Shaping an antibody against an Achromobacter ArsR/SmtB family regulator

The target, an ArsR/SmtB family metalloregulatory transcription factor from Achromobacter, has this sequence: MIENDIFKALADPTRRAIFEKLAAGSMNASALRAGMEISQPAMSQHLAVLRKARLVRETRQGRYVNYQVDPDGLALIAGWLAKYRAYWPARIDALAALLKDMDQ

The starting antibody Fv has these heavy and light chains: VH: EVQLQQSGPGLVKPSQTLSLTCAISGDSVDNPTVSWNWIRQSPSRGLEWLGRTLPLLPGYNDYAVSVKSRITINPDTSKNQFSLQLNSVTPEDTAVYYCARELIYPSDYQIGYKLDVWGQGTMVTVSS VL: QAVVTQPASVSGSPGQSITISCTGTSSDVGGFGYVSWYQQHPGKAPKLIIYEDSKRPSGISYRFSGSKSGNTASLTISGLQAEDEANYYCSSKGNTWSFGGGTKVTVL

This is the structural model for those sequences.
Amino acid sequence: MIENDIFKALADPTRRAIFEKLAAGSMNASALRAGMEISQPAMSQHLAVLRKARLVRETRQGRYVNYQVDPDGLALIAGWLAKYRAYWPARIDALAALLKDMDQ
Amino acid sequence: EVQLQQSGPGLVKPSQTLSLTCAISGDSVDNPTVSWNWIRQSPSRGLEWLGRTLPLLPGYNDYAVSVKSRITINPDTSKNQFSLQLNSVTPEDTAVYYCARELIYPSDYQIGYKLDVWGQGTMVTVSS
Amino acid sequence: QAVVTQPASVSGSPGQSITISCTGTSSDVGGFGYVSWYQQHPGKAPKLIIYEDSKRPSGISYRFSGSKSGNTASLTISGLQAEDEANYYCSSKGNTWSFGGGTKVTVL
């Protein structure tokens, strides 16, 4: 199931850091490695996992490959979360009412 | 039954901005599992995808390279619609413009896509 | 700029089967991407008739079937009817959507 692959990709703190750097702007693999203590082969493997999960995609800039966020993996997560949104309003209302009574 | 209804002027002068609007019924512009797209069609270029907006990720709009410097696509949640602005038009921008919904969904072990609902089309002529 | 190639026209008589090809490369049609097919009558918007290479949306006749082998996708229309006279477009998605040049189907 593709959703499991997406969650697995984001479970790794290094891959989350890579994703967050790309959320600030597209860049190549060398620029991504700047300030990170990982080897070039390790970065390549992380990017491959993120690409397969459709969290990151490649674009060509001349002879260099740039990476950017691919929002389609996130759209699937958002859709999955929205499926369970019905549970939240009643529990949030109950908590808000409890907190209001405590302030009195 | 999702429906897309387009509106906007059919004649635009060169160097001006083309603006079109697509009103949505039967779905929400901020539906997290869809993207909202503009496609145009001309005899010389056929069908040409121009760009999309994703309602939960507004900083991650995708635009075709050919128009990226001139195009903006914006959702409007208060009116349940989305828009196209194309700046600095030339006669080469003359086309029928369509809005379309792209459904994004899980399919086996990959992401599936379909442009399943299209607006009626708007003929836009760029001429002095 | 289309990365996929279709014949300009195909014709057939009522009741016949016709096939429209959509040829690309191993990086698009033959790769990870799915092929979609659209029908467009004159003056109308394109209508999705096949997605994921071979799946039909609800309401699309079983006379339309899609397949893919190697770098070529095919749309087959069986039991050809006058209402099938239209333009047909294949498409693939990488980061962006790409459409073929279209095939005009004529019913003789």

The site centers on the target's helical stretch from P71 to G79, flanked by its N-terminus, loop residue R54 and strand residue R57. Antibody residues are always marked heavy or light and numbered sequentially along each chain; unmarked residues are the target's. All structures and binding changes here are computational predictions, not observations. Each variant is built on the incumbent, the best design so far, and compared with it.

Heavy P32 in CDR-H1 rests on A78. In CDR-H3, heavy Q110 grazes I2 and heavy I111 packs against R54, D72 and L76. Is combining heavy P32I, Q110W and I111F an upgrade?

No, a large predicted downgrade. No reliable pose emerges, so crowding by the larger side chains is only a guess.

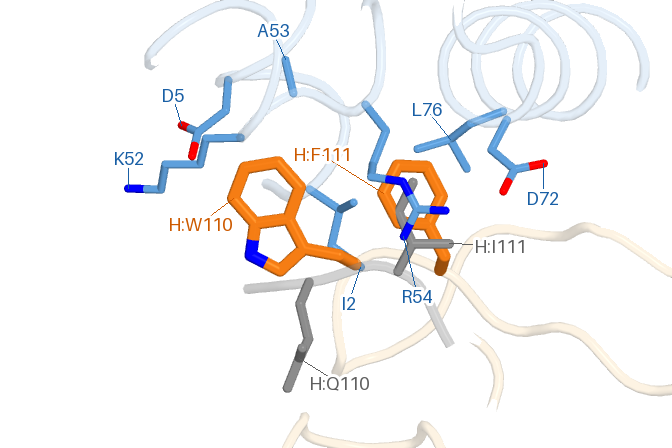
Heavy I111F and Q110W near target I2, R54, D72 and L76, with old side chains gray, new ones orange and target residues blue. These views use one predicted model apiece and draw its polar contacts as dashes; the text follows the consensus of the predictions, so the two can differ.

Heavy P32 meets A78, while heavy P106 in CDR-H3 lies against E3 and L76. Does heavy P32F with P106L raise, lower or preserve binding?

It lowers predicted binding sharply, and the complex cannot be placed with confidence. Either proline may help hold its loop in shape.

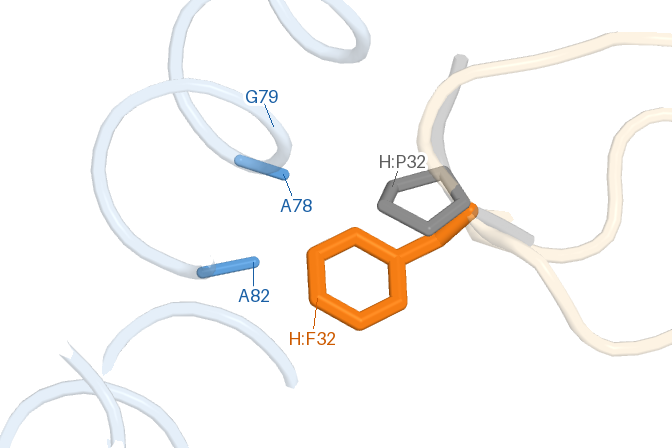
Heavy P32F beside target A78, G79 and A82.

Heavy Y113 in CDR-H3 hydrogen-bonds to R54 and D72 and packs on D72; light N95 in CDR-L3 bonds to the E58 backbone. Should heavy Y113N with light N95S bind worse than the incumbent?

Yes, it is predicted to bind worse. The pose moves, and both new residues only brush the target, probably too short to reach the old partners.

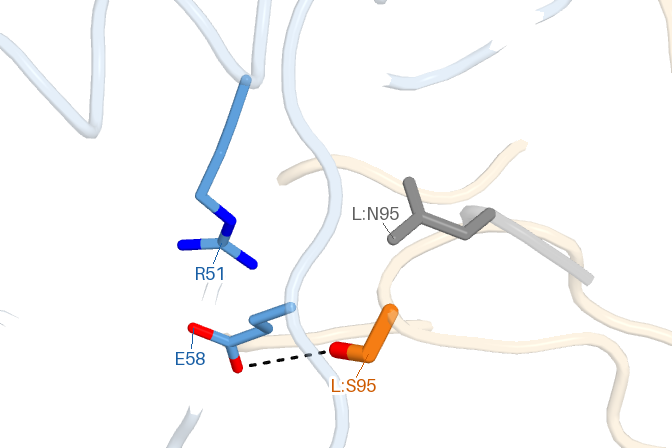
Light N95S near target R51 and E58, with the old binder laid onto the new pose.

In CDR-H2, heavy L54 packs on P71, while heavy Y60 covers V69 and P71 and bonds to the A23 backbone. Does heavy L54Y with Y60I bind more tightly?

Yes, more tightly in the model, and this becomes the incumbent. Heavy Y54 keeps the P71 contact, heavy I60 makes only glancing ones, and heavy D108 gains a backbone-to-backbone hydrogen bond with I2. The heavy R52 salt bridge to D72 and the light N95 bond disappear, so the contacts do not readily explain the gain.

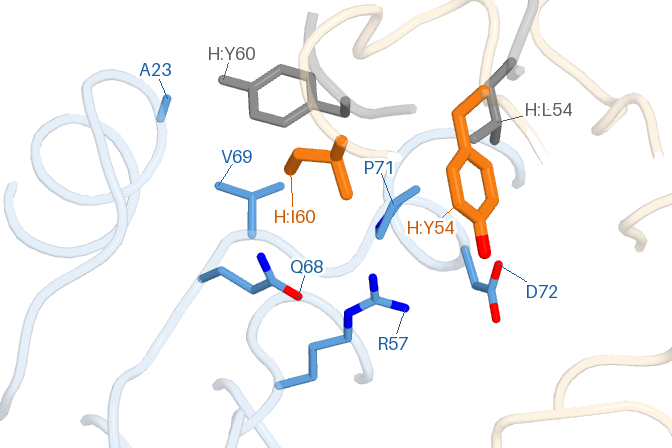
Heavy Y60I and L54Y among target A23, R57, V69, P71 and D72.

Heavy L56 in CDR-H2 now sits on L74, and heavy D108 in CDR-H3 holds the I2 backbone. Is heavy L56F with D108E an upgrade?

No, more of a predicted sidegrade, so the incumbent stays. Both old contacts fade, perhaps offset as heavy Y54 bonds to D72 and heavy I60 settles on P71.

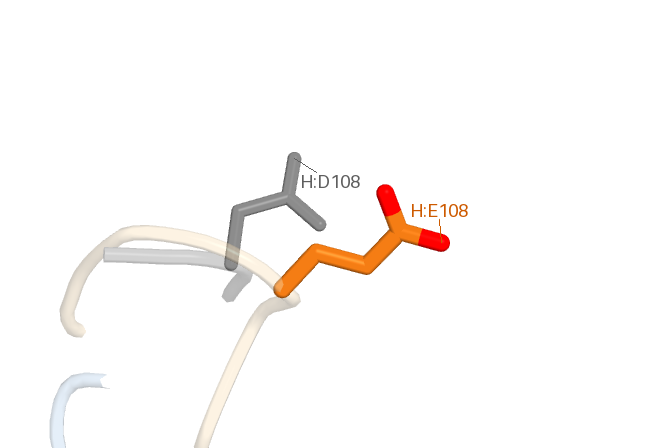
Heavy D108E, with no target residue close enough to draw.

Heavy V29 in CDR-H1 has no stable target contact, heavy L56 meets L74, and heavy Q110 skims I2. Do heavy V29I, L56F and Q110E together raise, lower or preserve binding?

They lower it greatly in the prediction. Heavy F56 lands on A75 in a shifted pose, while heavy P106 and D108 lose their holds. Since heavy L56F also appears in the preceding sidegrade, suspicion leans toward the other replacements.

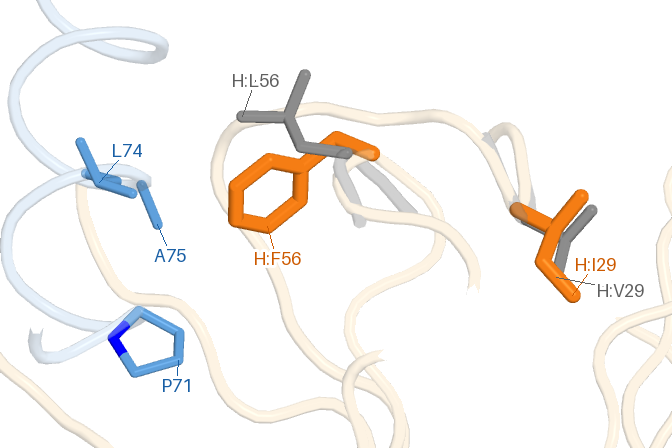
Heavy L56F and V29I with target P71, L74 and A75, the old binder laid onto the new pose.

Heavy T33 in CDR-H1 brushes A75, A78 and G79, and heavy I111 nestles against R54, D72 and L76. Should heavy T33V with I111Y bind worse?

Yes, far worse by prediction. The pose changes, heavy V33 makes no lasting contact, and heavy Y111 leaves its old neighbors for M1. Both variants with an aromatic ring here fare badly, suggesting a space better sized for isoleucine.

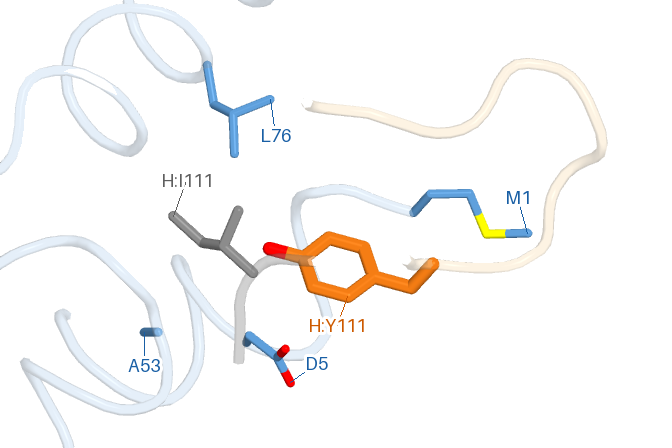
Heavy I111Y near target M1, D5, A53 and L76, with the old binder laid onto the new pose.

Heavy I104 in CDR-H3 packs on D72 and A75, and heavy Y113 links R54 and D72. Does heavy I104T with Y113R bind more tightly?

No, it is expected to bind much less tightly, and yields no trustworthy pose. Threonine offers less nonpolar surface, and arginine might be repelled by R54.

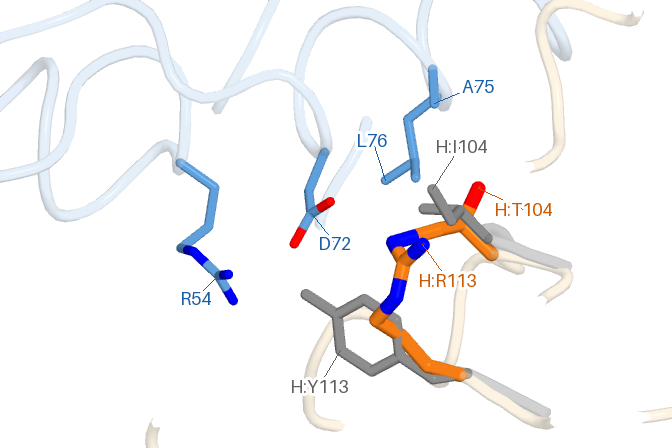
Heavy Y113R and I104T near target R54, D72, A75 and L76, with the variant laid onto the earlier design's pose.

Starting from those same contacts around D72, is heavy I104P with Y113F an upgrade?

No, the model calls it a sidegrade, and the incumbent stays. In a shifted pose, heavy P104 meets I2 and L76, heavy F113 packs on R54 and D72, and heavy Y54 bonds to D72. The ring at heavy 113 may therefore matter more than its hydroxyl.

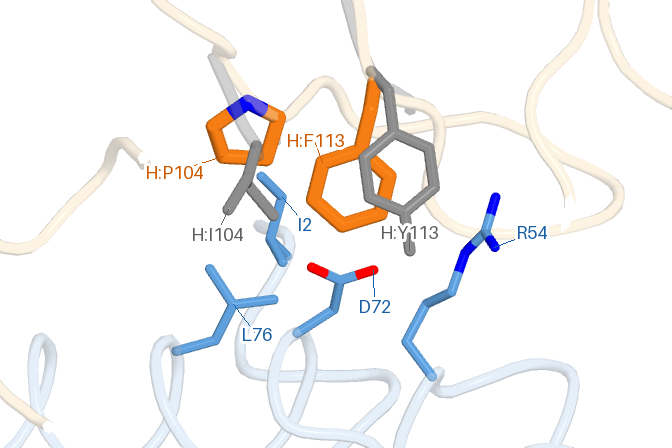
Heavy I104P and Y113F with target I2, R54, D72 and L76, the old binder laid onto the new pose.

Heavy L56 touches L74, whereas heavy G59 in CDR-H2 and light F32 in CDR-L1 have no persistent target contact. Do heavy L56F, heavy G59P and light F32L raise, lower or preserve binding?

They raise predicted binding, giving a new incumbent. Heavy F56 stays on L74 and heavy I60 gains P71, although heavy L57 releases both. The other new residues remain off the target. Heavy L56F has brought no gain in earlier combinations, so it may need help, perhaps from proline stiffening its loop.

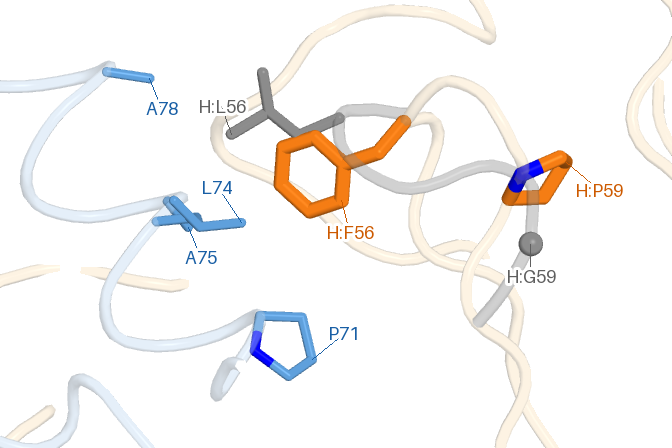
Heavy L56F and G59P near target P71, L74, A75 and A78.

Heavy F56 covers L74, and heavy I104 lies on D72 and A75. Should heavy F56L with I104T bind worse?

Yes, it is computed to bind far worse. The pose slips: heavy L56 merely grazes P71, heavy T104 keeps only A75, and heavy P106 loses E3 and L76. Smaller side chains plausibly leave the helix poorly covered.

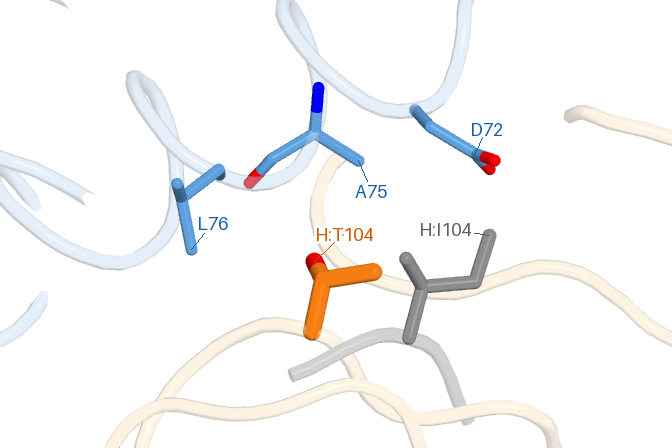
Heavy I104T beside target D72, A75 and L76.

In CDR-H3, heavy D108 bonds backbone to backbone with I2, and heavy Y109 leans on M1. Does heavy D108N with Y109S bind more tightly?

Yes, the model has it binding more tightly, and it takes over as incumbent. Heavy N108 retains the backbone bond, while heavy S109 only skims M1 and I2. Removing a negative charge near E3 may help, but no new contact explains the gain.

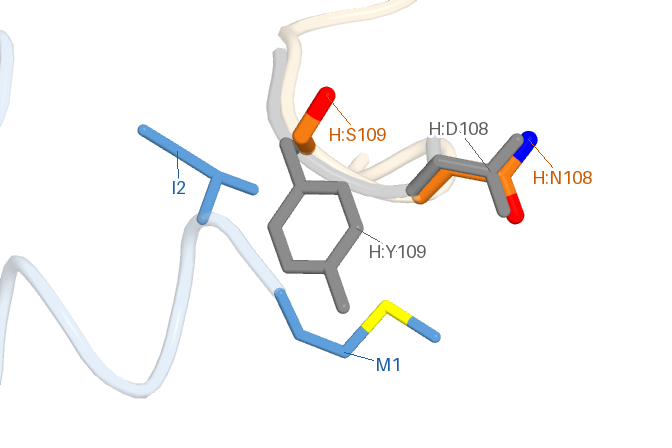
Heavy D108N and Y109S beside target M1 and I2.

Heavy I104 rests on D72 and A75, and heavy P106 on E3 and L76. Is heavy I104H with P106E an upgrade?

No, a steep predicted downgrade. Heavy H104 keeps its neighbors and heavy E106 bonds to the I2 and E3 backbone, but heavy N108 loses its bond to I2 and heavy Y54 its bond to the A75 backbone. Glutamate also brings like charge near E3, a likely cost.

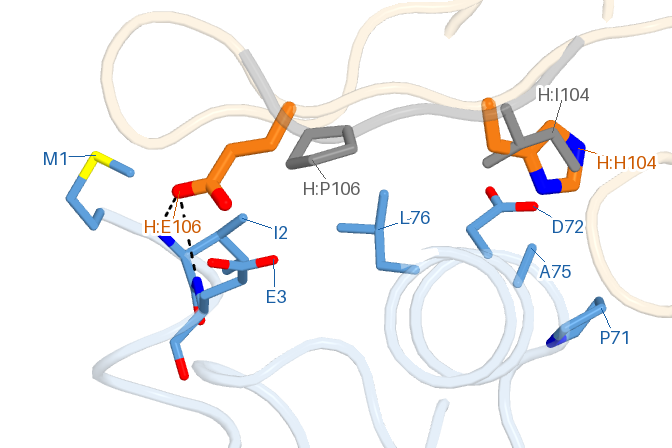
Heavy P106E and I104H among target M1, I2, E3, D72, A75 and L76.

Heavy T33 now packs on A78, heavy P106 meets E3 and L76, and heavy Q110 brushes I2. Do heavy T33L, P106K and Q110L raise, lower or preserve binding?

They lower modelled binding substantially. Heavy K106 forms a salt bridge with E3 but leaves L76, heavy L33 moves to L76 and G79, and heavy L110 drifts clear as the pose shifts. With nonpolar, acidic and basic replacements at heavy 106 all in losing variants, proline's shape seems more important than charge.

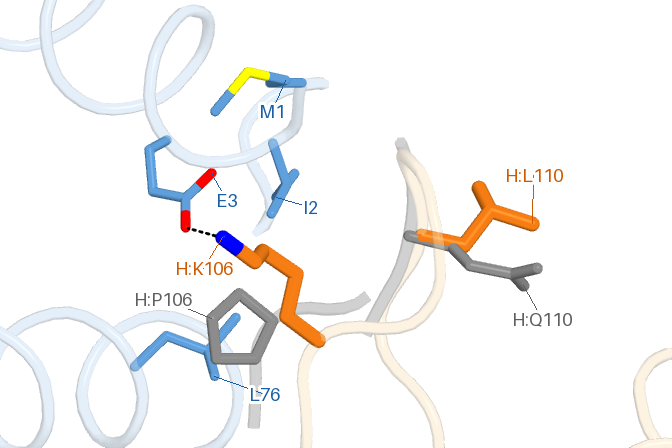
Heavy P106K and Q110L near target M1, I2, E3 and L76.

Heavy R52 in CDR-H2 again forms a salt bridge with D72, despite lying near R57, and heavy I104 packs on D72 and A75. Should heavy R52M with I104L bind worse?

Yes, the prediction is far worse. Heavy M52 packs on P71, and heavy L104 keeps the old contacts. The missing salt bridge is a plausible cause, though an earlier winner lacks it too and leucine's different branching could contribute.

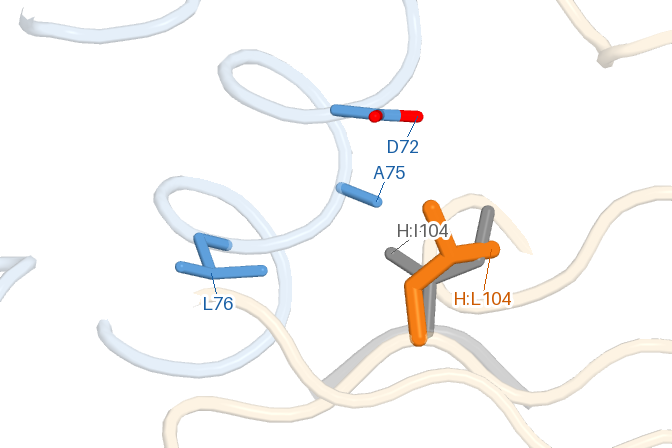
Heavy I104L beside target D72, A75 and L76.

The best design overall carries heavy L54Y, L56F, G59P, Y60I, D108N and Y109S with light F32L. It has a confidently modelled interface and is predicted to bind far better than the start: VH: EVQLQQSGPGLVKPSQTLSLTCAISGDSVDNPTVSWNWIRQSPSRGLEWLGRTYPFLPPINDYAVSVKSRITINPDTSKNQFSLQLNSVTPEDTAVYYCARELIYPSNSQIGYKLDVWGQGTMVTVSS VL: QAVVTQPASVSGSPGQSITISCTGTSSDVGGLGYVSWYQQHPGKAPKLIIYEDSKRPSGISYRFSGSKSGNTASLTISGLQAEDEANYYCSSKGNTWSFGGGTKVTVL

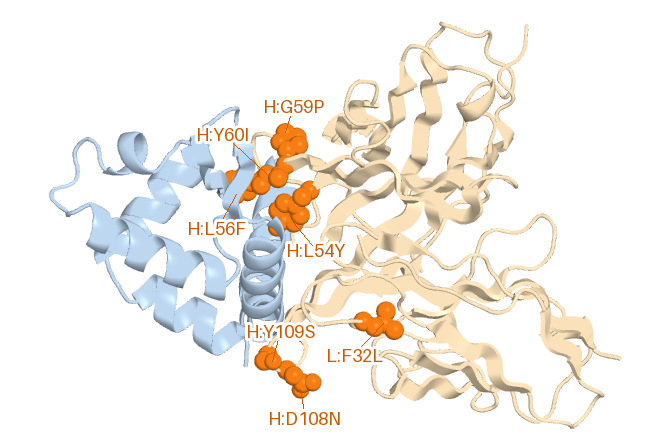
The final complex, with the target pale blue, the binder pale orange and side chains that differ from the start shown as orange spheres.

What does this target want? Because the replacements come in groups, individual preferences remain inferences. The predictions favor aromatic and nonpolar cover for the helix: heavy Y54 on P71, L74 and A75, heavy F56 on A23 and L74, heavy I60 on P71, and compact heavy P32 and T33 on A78. Heavy R52 and framework residue heavy D62 supply opposite charges to D72 and R57.

In CDR-H3, they favor isoleucine at heavy 104 and 111 and an aromatic ring at heavy 113 around D72, proline at heavy 106 against E3 and L76, and a backbone bond to I2 from neutral heavy N108, beside small heavy S109. They disfavor rings at heavy 111, polar side chains at heavy 104, and giving up heavy P32, P106 or the ring at heavy 113, even when a new hydrogen bond or salt bridge comes in exchange.